Designing a minibinder against a DUF2283 domain-containing protein

The target is a DUF2283 domain-containing protein from Methanobacteriaceae.

Target sequence: MTITNSIEWEYDINGDSMFINEMEPYEYKESIEITDDIILDLDVNNKVVALEILDVSEVFGIEKKYIEQYLESIEADIITTDKLISIKALFTFSLDDESVPKVLDETTENDMGLLIPKTHLTTPAYAK

Starting binder sequence: NDLEEKADELLEEVEENYPDHKNEPLFKFLVRQIPKMLEEVREAIEETDDEEVIEELKEEFIEKVKQVIERFEERVEFREAMQQ

Co-folded model of the target and the binder:
């Protein structure tokens, strides 16, 4: 069963980090590190409720001053097995009137055997 | 060097105030981000001879380091409040 959450995001230009969290209130339990730059927050039921991206300008190869201005949408899928935790995320930027996708596709070991529901995170639908 | 010492003092204070958090990803990020910020300000300082601009860059660096630390502290407090 896939849990789908609507998310919001905030970019901190001074720290070059982005915090992406579920819009509904949640009870935080713990964070897990997928890579040095990608962190997932879990609630008390092991549901993924937030994603934090560090070193954002280097991760995406986009200058800091353009990140908040040009990011249009985020979609992320978190899939776990008894051995692996995977995230595949699509960040879509509007640069020079073109839609530019940036993909994060990372996997780490599920050392603790966490039972994380299959999760889809998406920014709300937005019509321009 | 003087900027590095000031940044190290600020980071040391965070380690002393949040000893249980030093192995967490966000704290590790803070530790590696501050040197990158220092490199950036050093490059900007090398591009000018104007002492007034140099002092301004130094003050901005310290303020930005404090803001990044405040962000870390806010995130720690947010997560602790959400553990209820």
């Amino acid at each position: 069963m896939t849990i789908t959450n609507s998310i919001e995001w905030e970019y901190d230009i001074n720290g070059d980090s982005m915090f992406i969290n579920e819009m509904e209130p949640y009870e935080y339990k713990e964070s897990i590190e997928i890579t040095d730059d990608i962190i997932l927050d879990l609630d008390v039921n092991n549901k993924v409720v937030a994603l934090e991206i560090l070193d954002v300008s280097e991760v995406f190869g986009i200058e800091k001053k353009y990140i908040e201005q040009y990011l249009e949408s985020i979609e992320a899928d978190i899939i776990t097995t008894d051995k692996l935790i995977s995230i595949k995320a699509l960040f879509t930027f509007s640069l020079d009137d073109e839609s530019v996708p940036k993909v994060l596709d990372e996997t780490t070991e599920n050392d603790m055997g966490l039972l994380i529901p299959k999760t889809h995170l998406t920014t709300p639908a937005y019509a321009k | 060097n003087d900027l590095e010492e000031k940044a190290d003092e600020l980071l040391e204070e965070v380690e002393e105030n949040y000893p249980d958090h030093k192995n967490e990803p966000l704290f590790k990020f803070l530790v590696r981000q501050i040197p990158k910020m220092l490199e950036e300000v050093r490059e900007a300082i090398e591009e000018t001879d104007d002492e007034e601009v140099i002092e301004e860059l130094k003050e901005e660096f310290i303020e930005k380091v404090k803001q990044v630390i405040e962000r870390f502290e806010e995130r720690v407090e947010f997560r602790e409040a959400m553990q209820q």

Every structure and effect described here is a computed prediction, not a measurement.

The first mutant, K28→R, is predicted to be an affinity-neutral change, so the starting design remains the current lead. On the binder's second helix, lysine only grazes target E33, while arginine forms a salt bridge with it. An added charge pair need not bring a gain, perhaps because both charges must give up some contact with water.

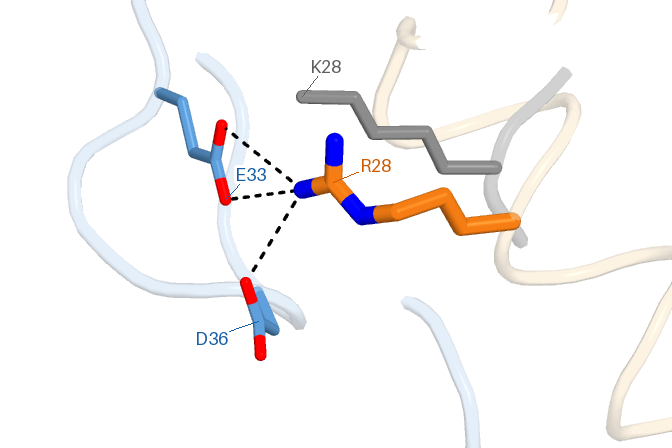
K28→R with target E33 and D36, showing the old side chain in gray, the new one in orange and target residues in blue. Here and below, any dashes link polar atoms that lie close in one sampled model; some don't hold up in repeat predictions, and the text doesn't count them.

The binder with R79→I matches the current lead in predicted affinity and is not kept. This third-helix arginine rests against target Y28 and pairs with D41 and E52; isoleucine finds no stable partner. The binder shifts and makes new contacts, including a salt bridge from its R32 to target E33, which may offset the loss.

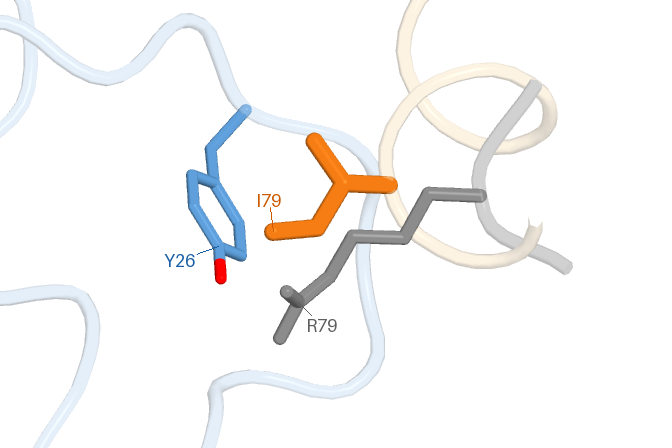
R79→I with target Y26, the old binder overlaid on the new pose.

For M82→V, predicted affinity holds steady, and methionine stays. At the end of the third helix, it leans on target Y26 and shares a backbone hydrogen bond with Y28. Valine instead sits against target E27 and Y28, apparently an even trade.

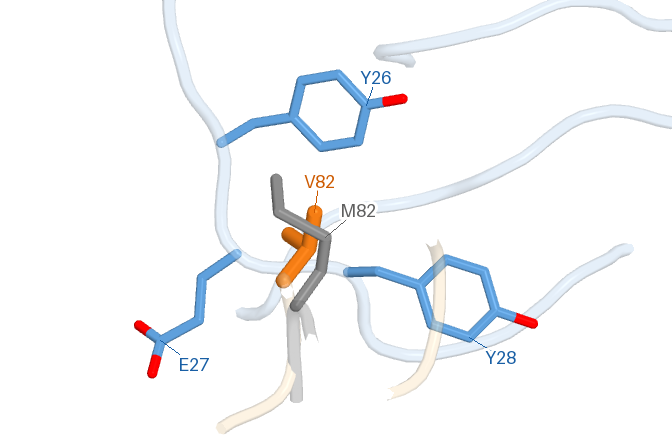
M82→V with target Y26, E27 and Y28.

Mutant F29→V/E40→R/Q83→M is computed to be affinity-preserving and is set aside. On the second helix, valine keeps phenylalanine's contact with target L54 and adds I39. The charge reversal at position 40 exchanges a salt bridge to target K64 for one to E58, while in the binder's tail methionine touches target Y28 as glutamine does.

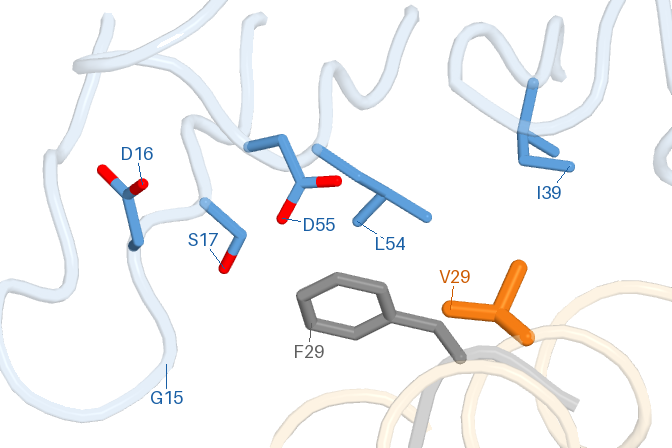
F29→V with nearby target residues, including I39 and L54.

Mutant R71→K behaves as an improved binder in the prediction and becomes the current lead. Both side chains reach from the third helix to form a salt bridge with target E10. The gains lie nearby: binder R75 now also pairs with E10, and binder F78 meets target Y26. The slimmer lysine may give its neighbours room to settle.

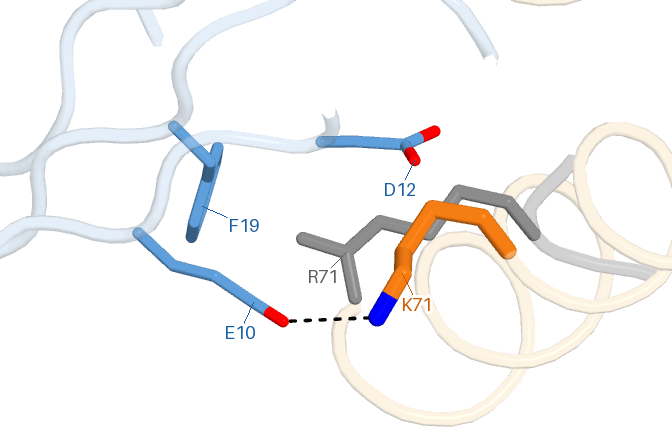
R71→K with target E10, D12 and F19.

In the modelled complex, V53→K is an affinity-neutral swap and is not carried forward. Neither side chain at this third-helix position makes lasting contact with the target, which probably explains the indifference.

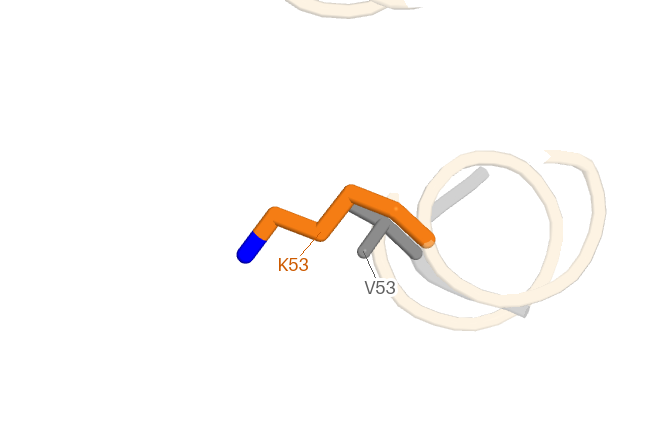
V53→K, with no target residue near enough to draw.

The binder with M37→N/Q67→N/M82→V is predicted to underperform the current lead. Position 37 only brushes the target either way, and V82 again gives up the backbone hydrogen bond to target Y28. Shortening binder Q67 turns its hydrogen bond with target N14 into simple packing. Since M82→V alone is neutral in the starting design, suspicion falls on the other two swaps, though neither is isolated.

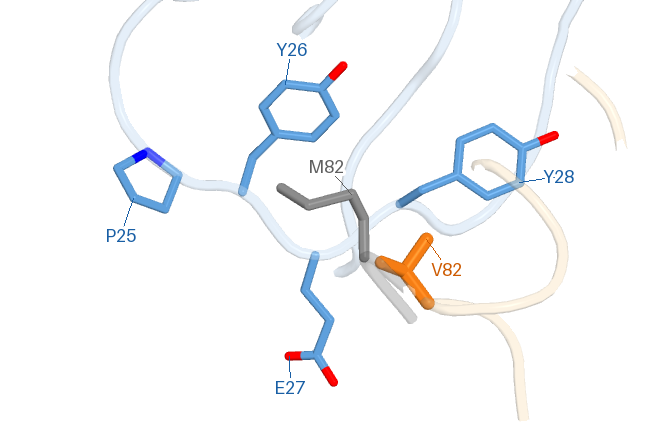
M82→V with target P25, Y26, E27 and Y28.

For F29→N/F78→W/R79→I, predicted affinity improves greatly, making this the current lead. N29 stays against target L54 and adds a hydrogen bond to the backbone of G15, something a phenyl ring cannot offer. On the third helix, position 78 moves from target F19 and Y26 to Y28. I79 also lies against Y28, giving up arginine's salt bridges to target D41 and E52. Elsewhere, binder K28 gains a salt bridge to target D36. A polar anchor combined with nonpolar cover for the tyrosine may explain the gain, but no single swap can claim it.

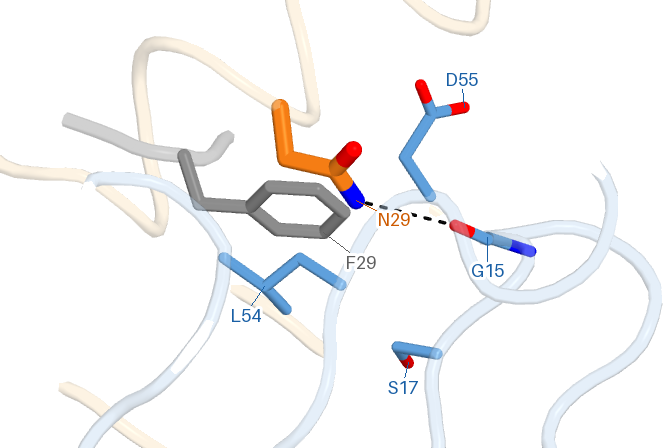
F29→N with target G15, S17, L54 and D55.

Mutant L26→K/R32→K/M82→N/Q83→S is computed to be affinity-enhancing and takes over as the current lead. On the second helix, position 26 moves from target L54 to the acidic E52, a plausible partner for lysine. K32 keeps the salt bridge to target D55 but drops the one to D37. N82 and S83 largely release target Y28 and K29, while binder Q84 gains a backbone-to-backbone hydrogen bond with K29. Binder Q33 and M37 also settle against target D16 and N14, respectively. The credit belongs to the set.

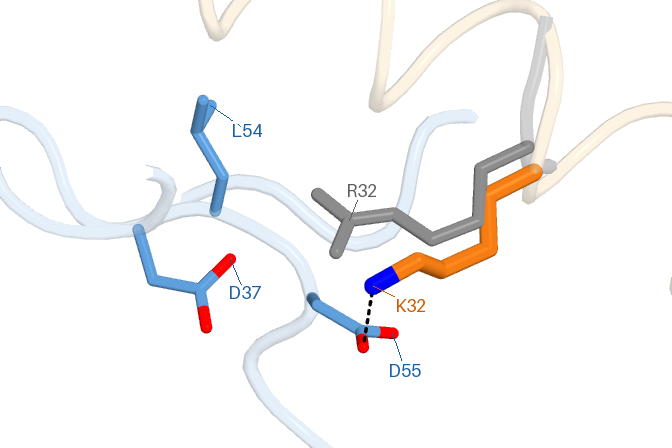
R32→K with target D37, L54 and D55.

Mutant K36→Y/K64→Q/Q84→R behaves as a severely compromised binder in the prediction. It cannot be placed reliably on the target, so only the old contacts offer clues. In the current lead, binder K36 pairs with target D55 and E58, binder K64 touches target N14, and binder Q84 hydrogen-bonds along target E27, Y28 and K29. Losing the charge at position 36 is one plausible cause.

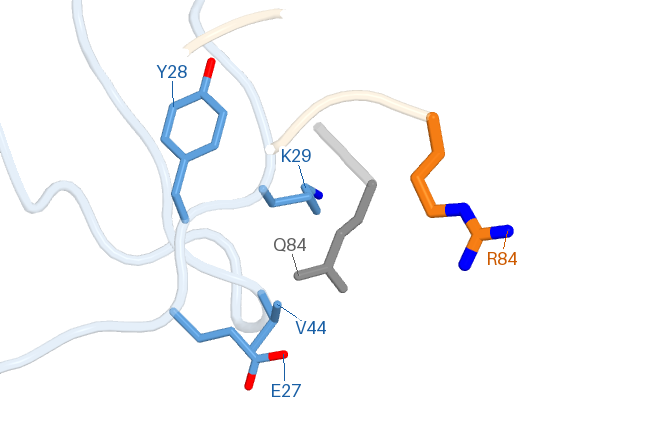
Q84→R overlaid on the earlier design's pose, with target E27, Y28, K29 and V44.

In the modelled complex, K28→N is a strongly affinity-reducing change. The short, neutral asparagine loses the salt bridge to target D36 and only skims S31 and I39. The binder shifts, and its P25 leaves target E33, D36 and I39. This single swap suggests that a long, positive side chain here helps position the second helix, consistent with the earlier tolerance of arginine.

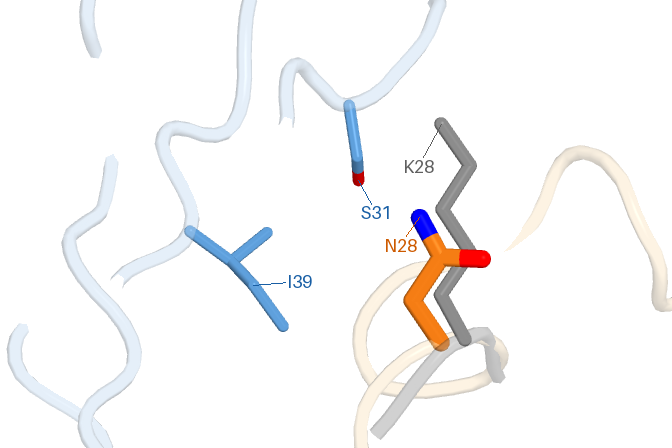
K28→N with target S31 and I39, the old binder overlaid on the new pose.

The binder with K26→S falls short of the current lead in predicted affinity. Lysine lies against target E52, whereas serine holds no contact. Both reach and positive charge may matter beside this acidic residue, even without a salt bridge.

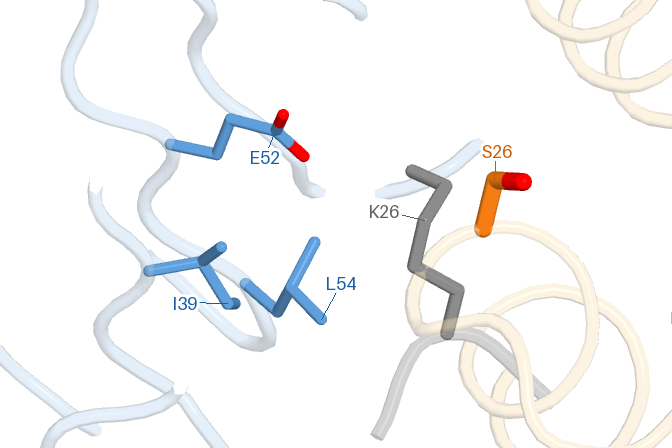
K26→S with target I39, E52 and L54.

For K32→L/Q33→F/K71→E/R75→M, predicted affinity declines sharply, and no trustworthy arrangement of the complex emerges. The swaps remove the groups through which binder K32 and Q33 bond to target D55, and binder R75 to target D41 and E52. They also put a negative charge where binder K71 touches target D12. Together they probably spoil the match to an acidic surface.

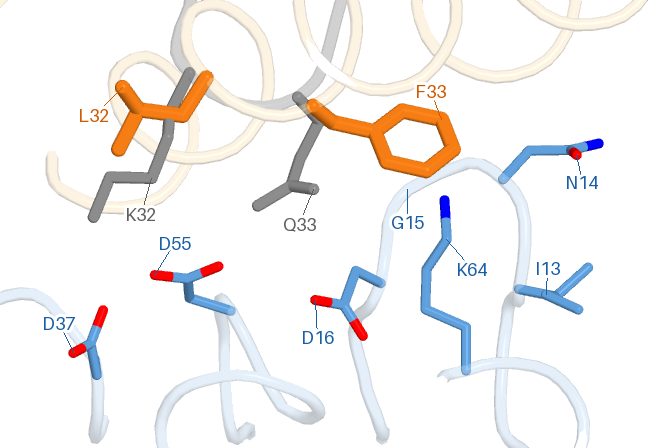
Q33→F/K32→L overlaid on the earlier design's pose, with target residues including G15, D16 and D55.

Mutant Q33→N/K36→L/Q84→F is computed to be strongly affinity-lowering. N33 hydrogen-bonds to the backbone of target G15 in place of glutamine's bond to D55, and L36 loses the salt bridges to target D55 and E58. F84 trades the tail's hydrogen bonds for contact with target V44. Binder K28 also parts from target D36, so the damage may be spread over several polar anchors.

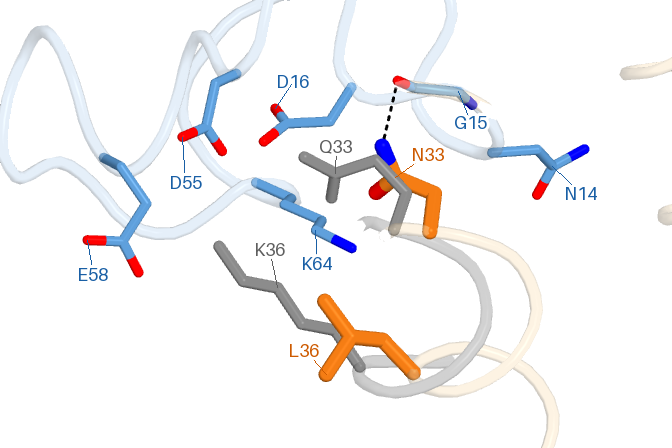
Q33→N/K36→L with target residues including G15, D55 and E58.

Mutant E24→D is predicted to behave as a much weaker binder. In the loop before the second helix, glutamate hardly reaches target E33, and aspartate hardly reaches Y28 and S31. Yet the binder shifts, its P25 leaving target E33 and D36 and its K26 moving from target E52 to D41. The contacts of position 24 itself do not explain so large an effect.

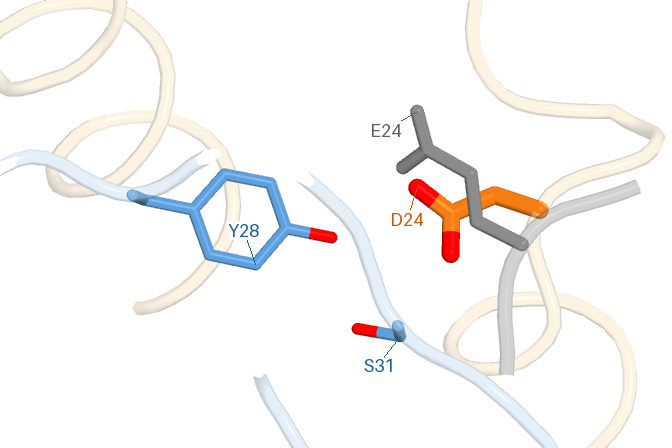
E24→D with target Y28 and S31, the old binder overlaid on the new pose.

The combination P25→S/K26→N/K32→S/Q84→F is predicted to reduce affinity greatly, and its placement is uncertain. In the current lead, binder P25 nestles among target E33, D36 and I39, the two lysines meet target E52 and D55, and Q84 ties down the tail. Removing two charges while disturbing both ends of the interface may leave too little to orient the binder.

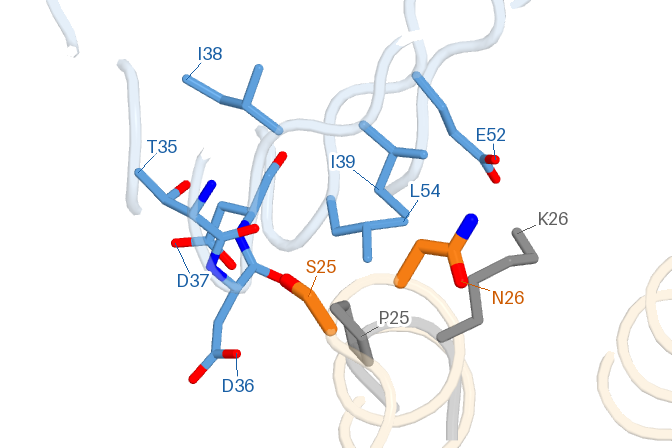
P25→S/K26→N overlaid on the earlier design's pose, with target residues including D36, I39 and E52.

The binder with K26→R/N29→S/E40→L/I79→L is expected to bind far more weakly than the current lead. R26 gains salt bridges to target D41 and E52, and L79 touches target Y26 as well as Y28. However, S29 lacks asparagine's hydrogen bonds to the target backbone at G15 and D55, and L40 cannot form the salt bridge to target K64. The binder shifts, and its K28 loses target D36. The new contacts apparently fail to repay these losses.

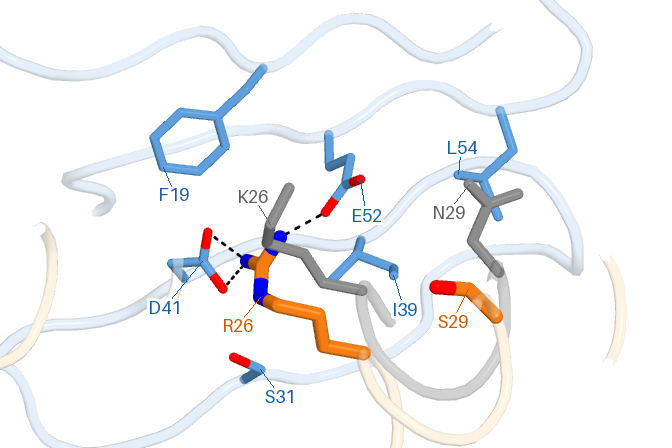
K26→R/N29→S with target residues including D41, E52 and L54, the old binder overlaid on the new pose.

For K26→E/K32→Q/K64→I/R75→Y, computed affinity declines steeply, with no dependable structure to inspect. Four positive charges disappear from the binder, including those paired with target D55, D41 and E52. Glutamate at position 26 would also face target E52, making repulsion a likely contributor.

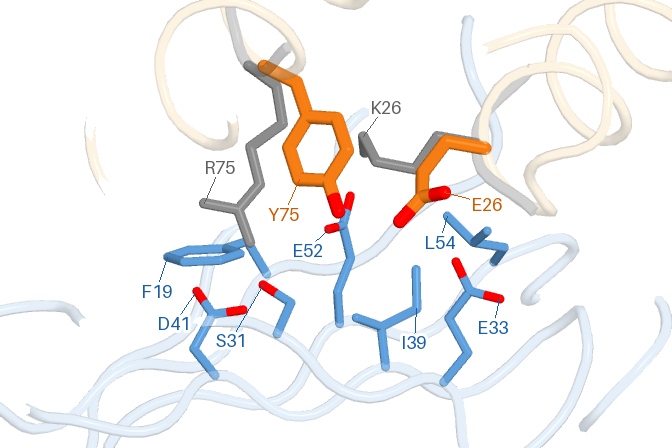
R75→Y/K26→E overlaid on the earlier design's pose, with target residues including F19, D41 and E52.

Mutant E40→A/V68→I/R75→T/N82→Q is predicted to be strongly affinity-lowering, again without a reliable placement. Alanine cannot pair with target K64, and threonine lacks the length and charge with which binder R75 spans target F19, D41 and E52. Isoleucine adds bulk beside target N14 and G15, while position 82 has little contact to lose. Losing R75 is a reasonable but unproven explanation.

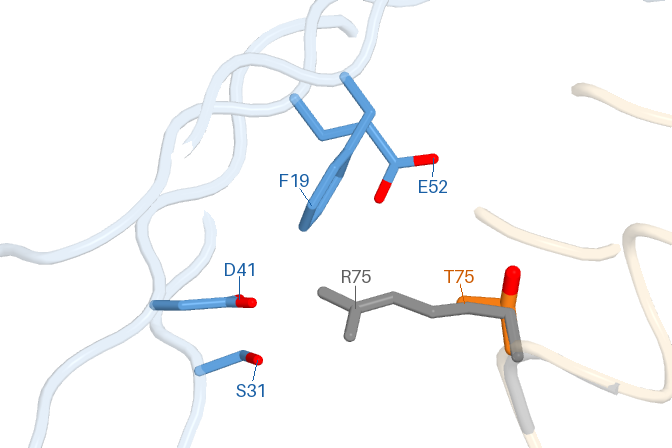
R75→T overlaid on the earlier design's pose, with target F19, S31, D41 and E52.

The best design overall carries L26→K/F29→N/R32→K/R71→K/F78→W/R79→I/M82→N/Q83→S and is predicted to bind far better than the start, with a confidently modelled interface.

Final binder sequence: NDLEEKADELLEEVEENYPDHKNEPKFKNLVKQIPKMLEEVREAIEETDDEEVIEELKEEFIEKVKQVIEKFEERVEWIEANSQ

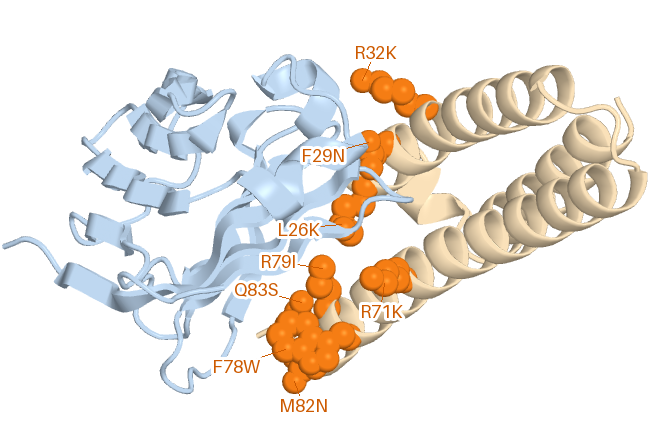
The whole final complex, with the target in pale blue, the binder in pale orange and side chains that differ from the start as orange spheres.

The predictions favor a binder that meets this target's acidic surface with long, positive side chains: K26 beside target E52, K28 at D36, K32 at D55, K36 at D55 and E58, and R75 at D41 and E52. Single swaps support K26 and K28, as well as lysine over arginine at position 71; evidence for the others comes from combined swaps. Among these charges, the favored design uses the amides of N29 and Q33 to hydrogen-bond around target G15 and D55. Binder P25 fits against target I39 at one end, while at the other the nonpolar W78 and I79 cover target Y28 and binder Q84 bonds along target E27 to K29.

The predictions disfavor stripping or reversing the positive charges, replacing several hydrogen-bonding and charged side chains with hydrophobic ones, and shortening binder E24. Extra salt bridges alone promise no gain. What fares best is a set of charges, amides and nonpolar side chains that can all reach their partners in the same pose.